# Editing a minibinder against an FTP domain-containing protein

Our target was an FTP domain-containing protein from Bacteroidota.

Target sequence: MRYFILLFILVLNFKSFGQEIGSIKDGDHIIELHQFENQFSWFYSDINSNTVSNLKSFQFPNIEKVYGIIISGFEREKNHKTYVLTNQDTIVKFEFSRVNGEVQLKVKHNNLLDNTIGSTPALNKKQIQELFGDSIPY

Starting binder sequence: MDEIIKKKFPEDKKVNLKFELEIKNNKLKLKIKDKKYKPVEIKVEGISKSSLKEVEKKIKKVQKDYLEKKIDFLEAQWEIQEFLYKLQQ

A model of the two together, with the target as the first chain:
Amino acid sequence: MRYFILLFILVLNFKSFGQEIGSIKDGDHIIELHQFENQFSWFYSDINSNTVSNLKSFQFPNIEKVYGIIISGFEREKNHKTYVLTNQDTIVKFEFSRVNGEVQLKVKHNNLLDNTIGSTPALNKKQIQELFGDSIPY
Amino acid sequence: MDEIIKKKFPEDKKVNLKFELEIKNNKLKLKIKDKKYKPVEIKVEGISKSSLKEVEKKIKKVQKDYLEKKIDFLEAQWEIQEFLYKLQQ
Repeated sequence: MRYFILLFILVLNFKSFGQEIGSIKDGDHIIELHQFENQFSWFYSDINSNTVSNLKSFQFPNIEKVYGIIISGFEREKNHKTYVLTNQDTIVKFEFSRVNGEVQLKVKHNNLLDNTIGSTPALNKKQIQELFGDSIPY
Repeated sequence: MDEIIKKKFPEDKKVNLKFELEIKNNKLKLKIKDKKYKPVEIKVEGISKSSLKEVEKKIKKVQKDYLEKKIDFLEAQWEIQEFLYKLQQ
């Protein structure tokens, strides 16, 4: 009994090197936020990709800064965008637009090493709060 | 049958954002420079010399927008890269 429980726990942990902070699903598109040590990984289904099963990702060290940028963006009246250099080789763009009276976010990911640009589907504030879950201090 | 195109878009008195363009064998290299920032090099395949006029037009537009402070360096870099990516094929 105890050995089966330990083995099951080990198999689960072996398949995951990070802890999932939150996830959201928009149709077939998945967005997941994971933490491993002091690094945060944003996994997403690229809306322009035919291979939604292969998630793209970018990493960042400061979850509070990213959450702050996103939440403050939802509070602005006009369409706007914010560019963040998350490391030497990654620019992330937070695009905010008002559609039918609601603010929506698209997160675009520019990998400077391979010249690819990916995009999340449009996200609302509730989905962002669900994604970040309890990881954000009050 | 490899023709090499090299062009520089030098600073005029009011523009600090510089570009160094090379097209060789359907491969484009573009270096983006401003004294305030680390230079950036973009390499894109699948861009032919027939696209040169469009690339030059985009570079000049980005230089103008940067001078007019409509965009910053990261946005200028993004705008150029997104444009070049759409030209691939």

Every structure and binding outcome here was computed, and none has been tested by experiment.

## Lys38Glu/Glu82Phe

We began with binder Lys38, a loop residue that grazed target Gln88, and Glu82, which rested against target Ile117 from the binder's second helix.

The predicted result was a large loss relative to the starting design, our first template. The variant could not be placed reliably on the target, so the cause, whether reversed charge or a bulky ring, stayed open.

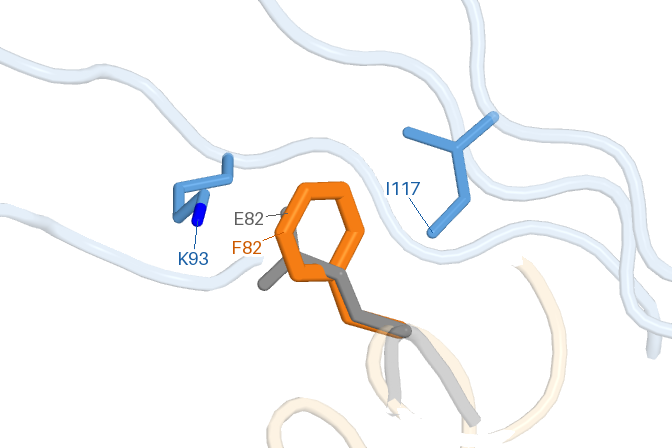
Glu82Phe is overlaid on the earlier pose near target Lys93 and Ile117, with the old side chain gray, the new one orange and target residues blue. Throughout, dashed lines are the polar contacts of just the one model drawn; only those that persist from model to model count as bonds in the text.

## Lys43Met/Glu75Asp/Glu79Arg/Glu82Arg

Binder Lys43, on the fourth strand, made a backbone hydrogen bond to target Asn115. Along the second helix, Glu75 formed a salt bridge with target Lys81 and leaned on target Tyr83, Glu79 brushed both, and Glu82 met target Ile117.

With these edits, the binder was predicted to bind far less tightly, and no dependable pose emerged. Shortening one acid and turning another into arginine may have spoiled the attraction to target Lys81.

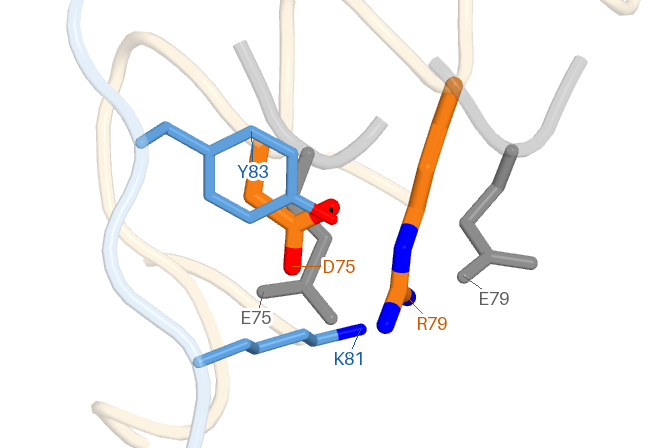
Glu75Asp and Glu79Arg are shown with target Lys81 and Tyr83.

## Trp78Tyr/Glu82Gln

Binder Trp78 sat at the center of the interface, spanning target Tyr83, Ile91, Val92, Lys93, Lys108, His109, Asn110 and Ile117. One helical turn away, binder Glu82 shared target Ile117.

This variant was expected to be much less able to bind, and its position on the target was uncertain. Perhaps a smaller ring covered too little surface with these neighbors, though removing the acid could also have mattered.

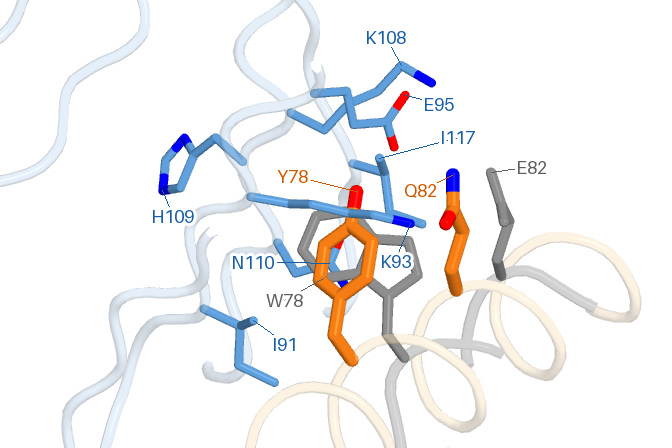
Trp78Tyr and Glu82Gln appear with target Ile91, Lys93, Glu95, Lys108, His109, Asn110 and Ile117.

## Lys43Pro/Leu74Tyr/Glu75Leu/Glu82Asp

Here we met binder Leu74, which nestled from the second helix against target Tyr83, Leu85 and Ile91. Also replaced were binder Lys43, Glu75 and Glu82, the partners of target Asn115, Lys81 and Ile117, respectively.

The prediction placed this variant far below the template, without a trustworthy complex. There were several suspects: proline can disrupt a strand, tyrosine might crowd the hydrophobic patch, and leucine cannot form a salt bridge.

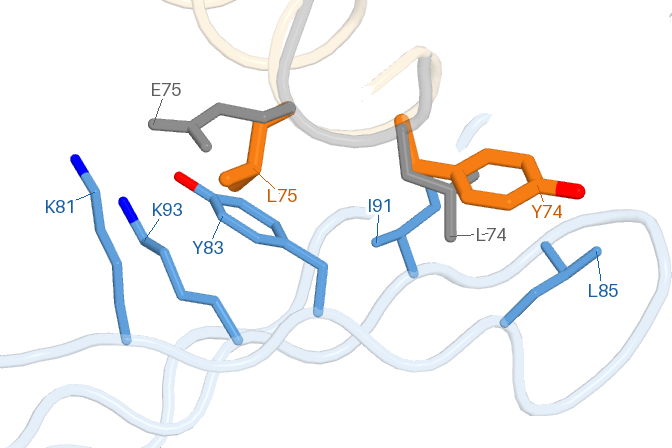
Leu74Tyr and Glu75Leu are overlaid on the earlier pose beside target Lys81, Tyr83, Leu85, Ile91 and Lys93.

## Leu74Ile/Glu75Ile

This round changed binder Leu74, on that hydrophobic patch, and Glu75, which paired with target Lys81.

Predicted affinity moved sharply downward, and the model found no convincing arrangement. Isoleucine branches close to the backbone and suits helices less well than leucine, so shape may have mattered alongside the missing charge.

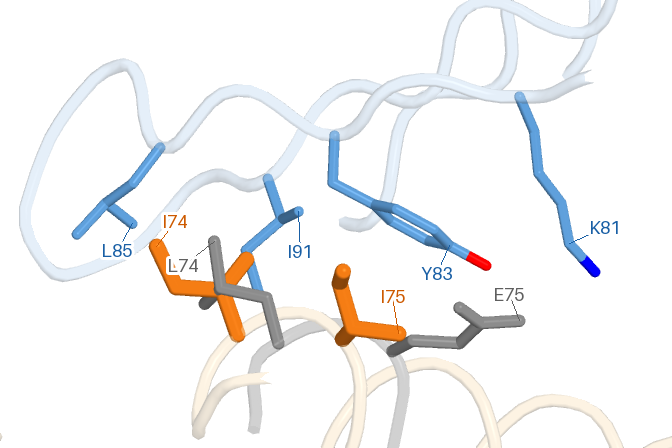
Leu74Ile and Glu75Ile are drawn with target Lys81, Tyr83, Leu85 and Ile91.

## Val15Gly/Gln88Arg

Binder Val15 and Gln88 both lay in loops, and neither kept steady contact with the target.

The computed outcome was a gain in binding, and this variant became the template. Gly15 stayed clear of the target, while Arg88 lay against target Asn115 and hydrogen-bonded to its backbone. Arginine's reach offered a plausible explanation, although the edits were not tested separately.

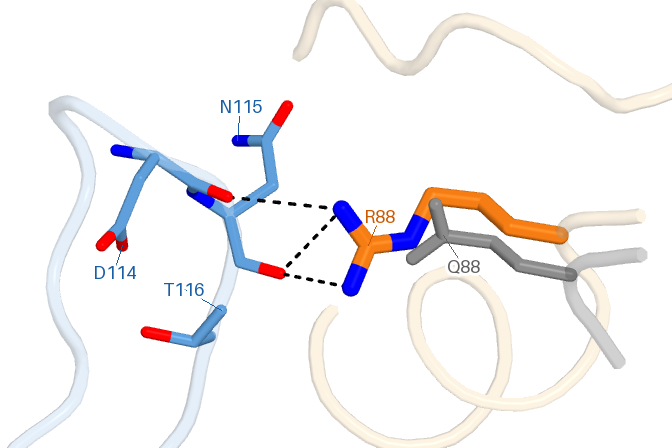
Gln88Arg is shown beside target Asp114, Asn115 and Thr116.

## Leu74Val/Gln81Tyr

In our new template, binder Leu74 touched target Tyr83, Val84, Leu85 and Ile91. Further along the helix, Gln81 hydrogen-bonded to target Asn110.

We saw a large predicted loss relative to the template, with no reliable pose. Valine may have been too short for the patch, or tyrosine too large beside target Asn110.

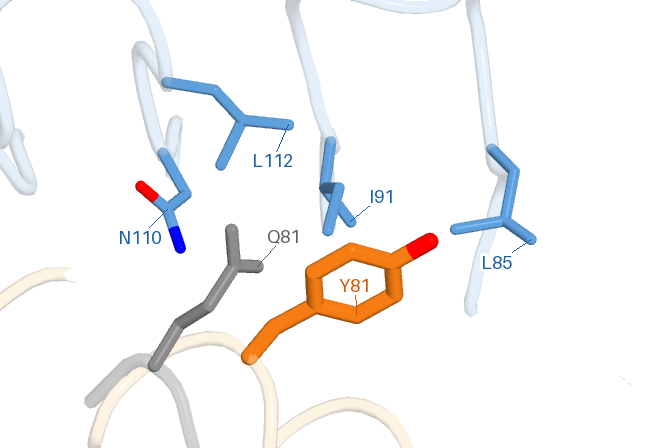
Gln81Tyr appears with target Leu85, Ile91, Asn110 and Leu112.

## Lys43Asp/Trp78Ser/Glu79Leu/Gln81Asp

Binder Lys43 now only skimmed target Asn115, as Glu79 did target Lys81 and Tyr83. Binder Trp78 held its broad central footprint, and Gln81 its bond to target Asn110.

The modeled binder appeared to bind much less tightly and never settled convincingly on the target. Replacing the central ring with little serine probably sacrificed considerable packing, though three other edits came with it.

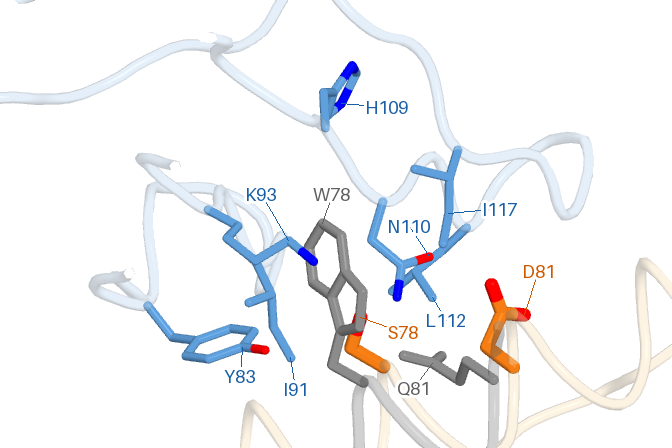
Trp78Ser and Gln81Asp are overlaid on the earlier pose with target Tyr83, Ile91, Lys93, His109, Asn110, Leu112 and Ile117.

## Asp72Asn/Trp78Tyr

Binder Asp72 sat in a loop with no lasting target contact, while Trp78 stretched from target Tyr83 across to Ile117.

This pair was predicted to leave the binder far less able to bind, again without a credible pose. Suspicion fell on the smaller ring in these surroundings, but the loop edit could have acted indirectly.

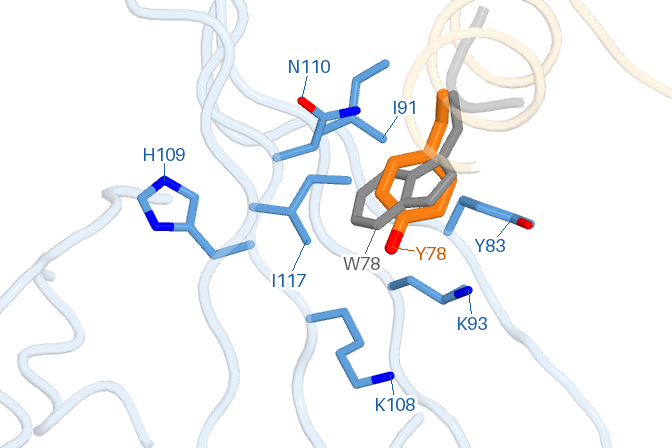
Trp78Tyr is drawn with target Tyr83, Ile91, Lys93, Lys108, His109, Asn110 and Ile117.

## Glu79Asn/Gln81His

Binder Glu79 lightly touched target Lys81 and Tyr83, and Gln81 both contacted and hydrogen-bonded to target Asn110.

The calculation put this variant well below the template. Asn79 grazed only target Tyr83, while His81 kept the bond and also reached target Leu112 and Asn115. Elsewhere, however, binder Tyr85 lost its hydrogen bond to target Asn110, and Arg88 lost its bond to target Asn115. Histidine may have gained its contacts at those neighbors' expense.

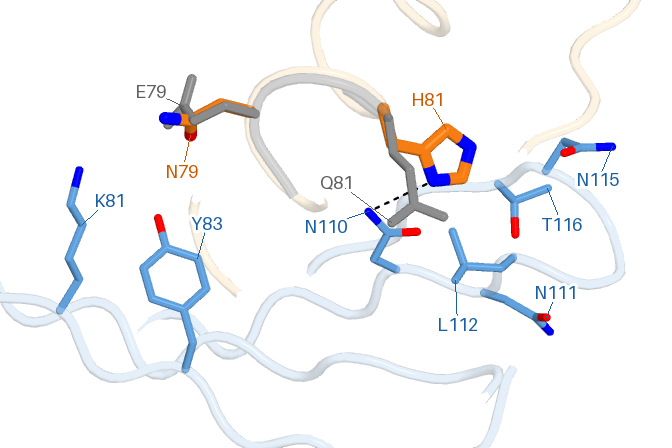
Gln81His and Glu79Asn appear with target Lys81, Tyr83, Asn110, Asn111, Leu112, Asn115 and Thr116.

## Glu41Lys/Trp78Tyr

Binder Glu41, on the fourth strand, had no regular target partner. Binder Trp78 still covered the surface around target Ile91 and Lys93.

Modeled affinity fell steeply, and the pose was unresolved. Tyrosine had now fared poorly alongside three different edits, each time with binder Gln81 and Tyr85 in place, suggesting a poor fit in that setting.

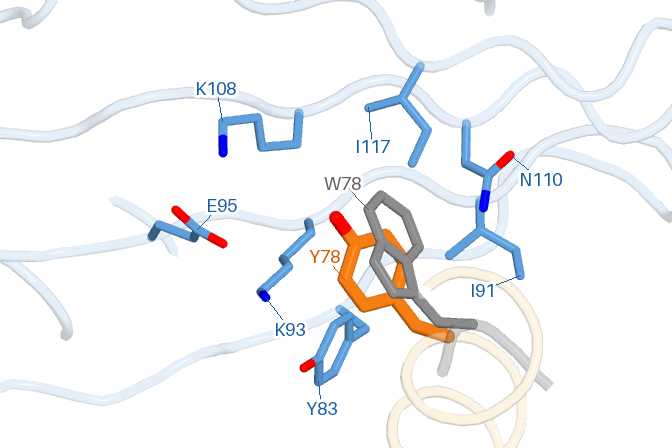
Trp78Tyr is shown with target Tyr83, Ile91, Lys93, Glu95, Lys108, Asn110 and Ile117.

## Lys14Asn/Gln63Lys/Leu67Met/Arg88Gln

Binder Lys14, in a loop, and Gln63 and Leu67, in the first helix, made no persistent target contacts. Arg88 bonded to the backbone of target Asn115.

The predicted outcome was a loss of binding. None of the new residues engaged the target steadily. Losing the arginine contact seemed the simplest explanation, consistent with the earlier gain, though it was not isolated.

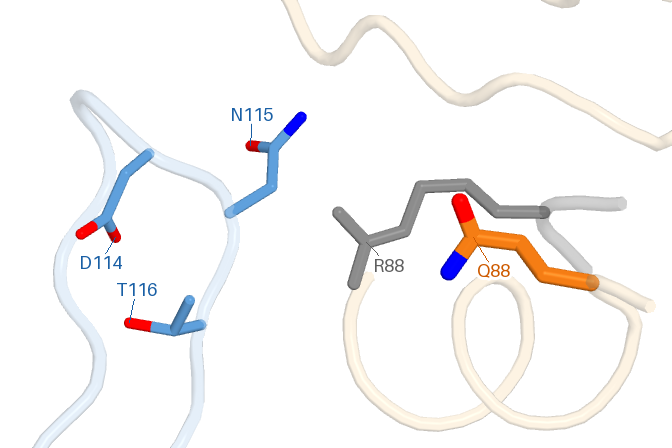
Arg88Gln is drawn beside target Asp114, Asn115 and Thr116.

## Lys43Phe/Gln77Asp/Trp78Val/Tyr85Arg

Binder Lys43 brushed target Asn115, Gln77 leaned on target Ile91, and Trp78 filled the center. Binder Tyr85, later in the second helix, bonded to target Asn110 and covered Asn115, Thr116 and Ile117.

Computed binding showed a large loss against the template, with no secure placement. Removing two aromatic rings while putting an acid beside target Ile91 plausibly undermined the packing.

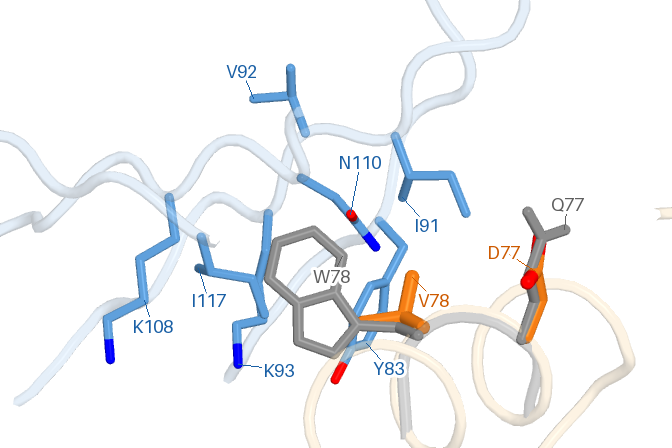
Trp78Val and Gln77Asp are overlaid on the earlier pose with target Tyr83, Ile91, Val92, Lys93, Lys108, Asn110 and Ile117.

## Glu41Lys/Trp78Tyr/Gln81His/Tyr85Leu

This round changed binder Glu41, which lacked a steady partner, and three residues on successive helical turns. Trp78 occupied the center, while Gln81 and Tyr85 each hydrogen-bonded to target Asn110.

With these edits, the binder was predicted to bind more tightly, and we had a new template. Lys41 remained unengaged. Tyr78 contacted target Tyr83, Ile91 and Lys93 and made a backbone hydrogen bond with Asn110. His81 bonded to target Asn110 and Asn115 and touched Leu112. Binder Leu85 covered target Asn115, Thr116 and Ile117, and Glu79 gained a bond to target Tyr83.

Remember that Glu41Lys/Trp78Tyr alone had done badly on the same template. Adding Gln81His/Tyr85Leu reversed that result, perhaps because leucine left room for histidine and the smaller central ring to settle together.

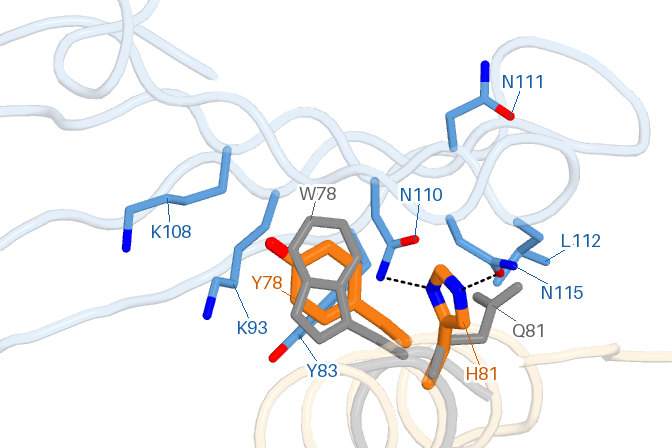
Trp78Tyr and Gln81His appear with target Tyr83, Lys93, Lys108, Asn110, Asn111, Leu112 and Asn115.

## Gln77Asn/Arg88Glu

Binder Gln77 rested on target Ile91, and Arg88 now only grazed target Asn115.

The variant was expected to be far less able to bind. The shorter Asn77 scarcely reached target Ile91, and Glu88 held no steady contact. Reduced packing and reversed charge may both have contributed, but these small contact changes did not explain so large a drop.

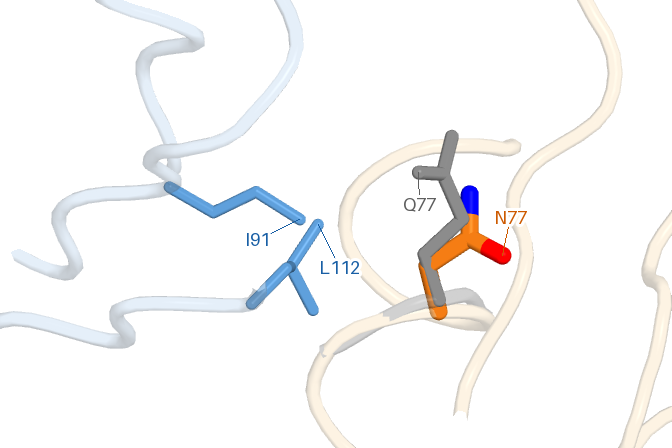
Gln77Asn is shown with target Ile91 and Leu112.

## His81Gln/Leu85Ile

Binder His81 linked target Asn110 and Asn115, while binder Leu85 lay over target Asn115, Thr116 and Ile117.

Modeling ranked this pair far beneath the template and gave no firm pose. That supported the idea that binder Tyr78 depended on histidine, leucine or both further along the helix.

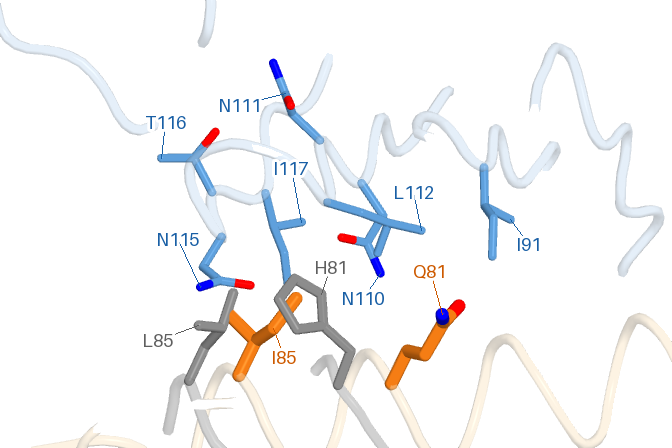
His81Gln and Leu85Ile are drawn with target Ile91, Asn110, Asn111, Leu112, Asn115, Thr116 and Ile117.

## Gln77Leu/Glu82Asn

Binder Gln77 and Glu82 were polar residues resting on hydrophobic ones, target Ile91 and Ile117, respectively.

Predicted affinity moved upward, and both edits were kept. Leu77 reached target Leu85 as well as Ile91, and Asn82 hydrogen-bonded to target Asn110. Better-matched chemistry at either site apparently outweighed some losses: binder Glu79 gave up its bond to target Tyr83, and binder Leu85 left target Thr116 and Ile117.

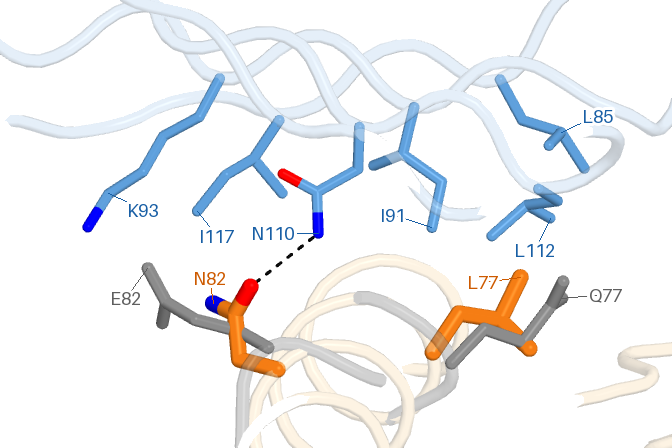
Glu82Asn and Gln77Leu appear with target Leu85, Ile91, Lys93, Asn110, Leu112 and Ile117.

## The resulting design

That variant was the best overall, with a confidently modeled interface and far better predicted binding than the start. It carried Val15Gly/Glu41Lys/Gln77Leu/Trp78Tyr/Gln81His/Glu82Asn/Tyr85Leu/Gln88Arg.

Final binder sequence: MDEIIKKKFPEDKKGNLKFELEIKNNKLKLKIKDKKYKPVKIKVEGISKSSLKEVEKKIKKVQKDYLEKKIDFLEALYEIHNFLLKLRQ

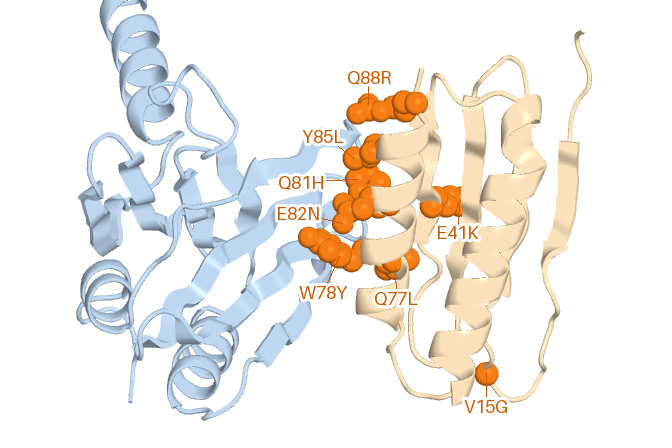
The final complex shows the target in pale blue and the binder in pale orange, with side chains that differ from the start as orange spheres.

## What this target wanted

The predictions favored a helix with a hydrophobic stretch followed by a polar one. Binder Leu74 and Leu77 covered the patch formed by target Tyr83, Val84, Leu85 and Ile91, and Glu75 paired with target Lys81. Binder position 78 suited an aromatic ring, with tyrosine succeeding only alongside His81 and Leu85. His81 and Asn82 supplied hydrogen bonds to target Asn110, while His81 and binder Leu85 met target Asn115.

At the edges, the backbones of binder Lys38 and Pro39 bonded to target Gln88, Ile42 touched target Leu112, and Lys43 made a backbone bond to target Asn115. Arginine was favored at binder position 88, although its contact did not persist.

The predictions argued against small side chains at binder position 78, short polar ones at 77, and replacing Leu74 or Glu75. Since every round combined edits, those warnings were inferences. Above all, the models favored choosing binder positions 78, 81 and 85 together.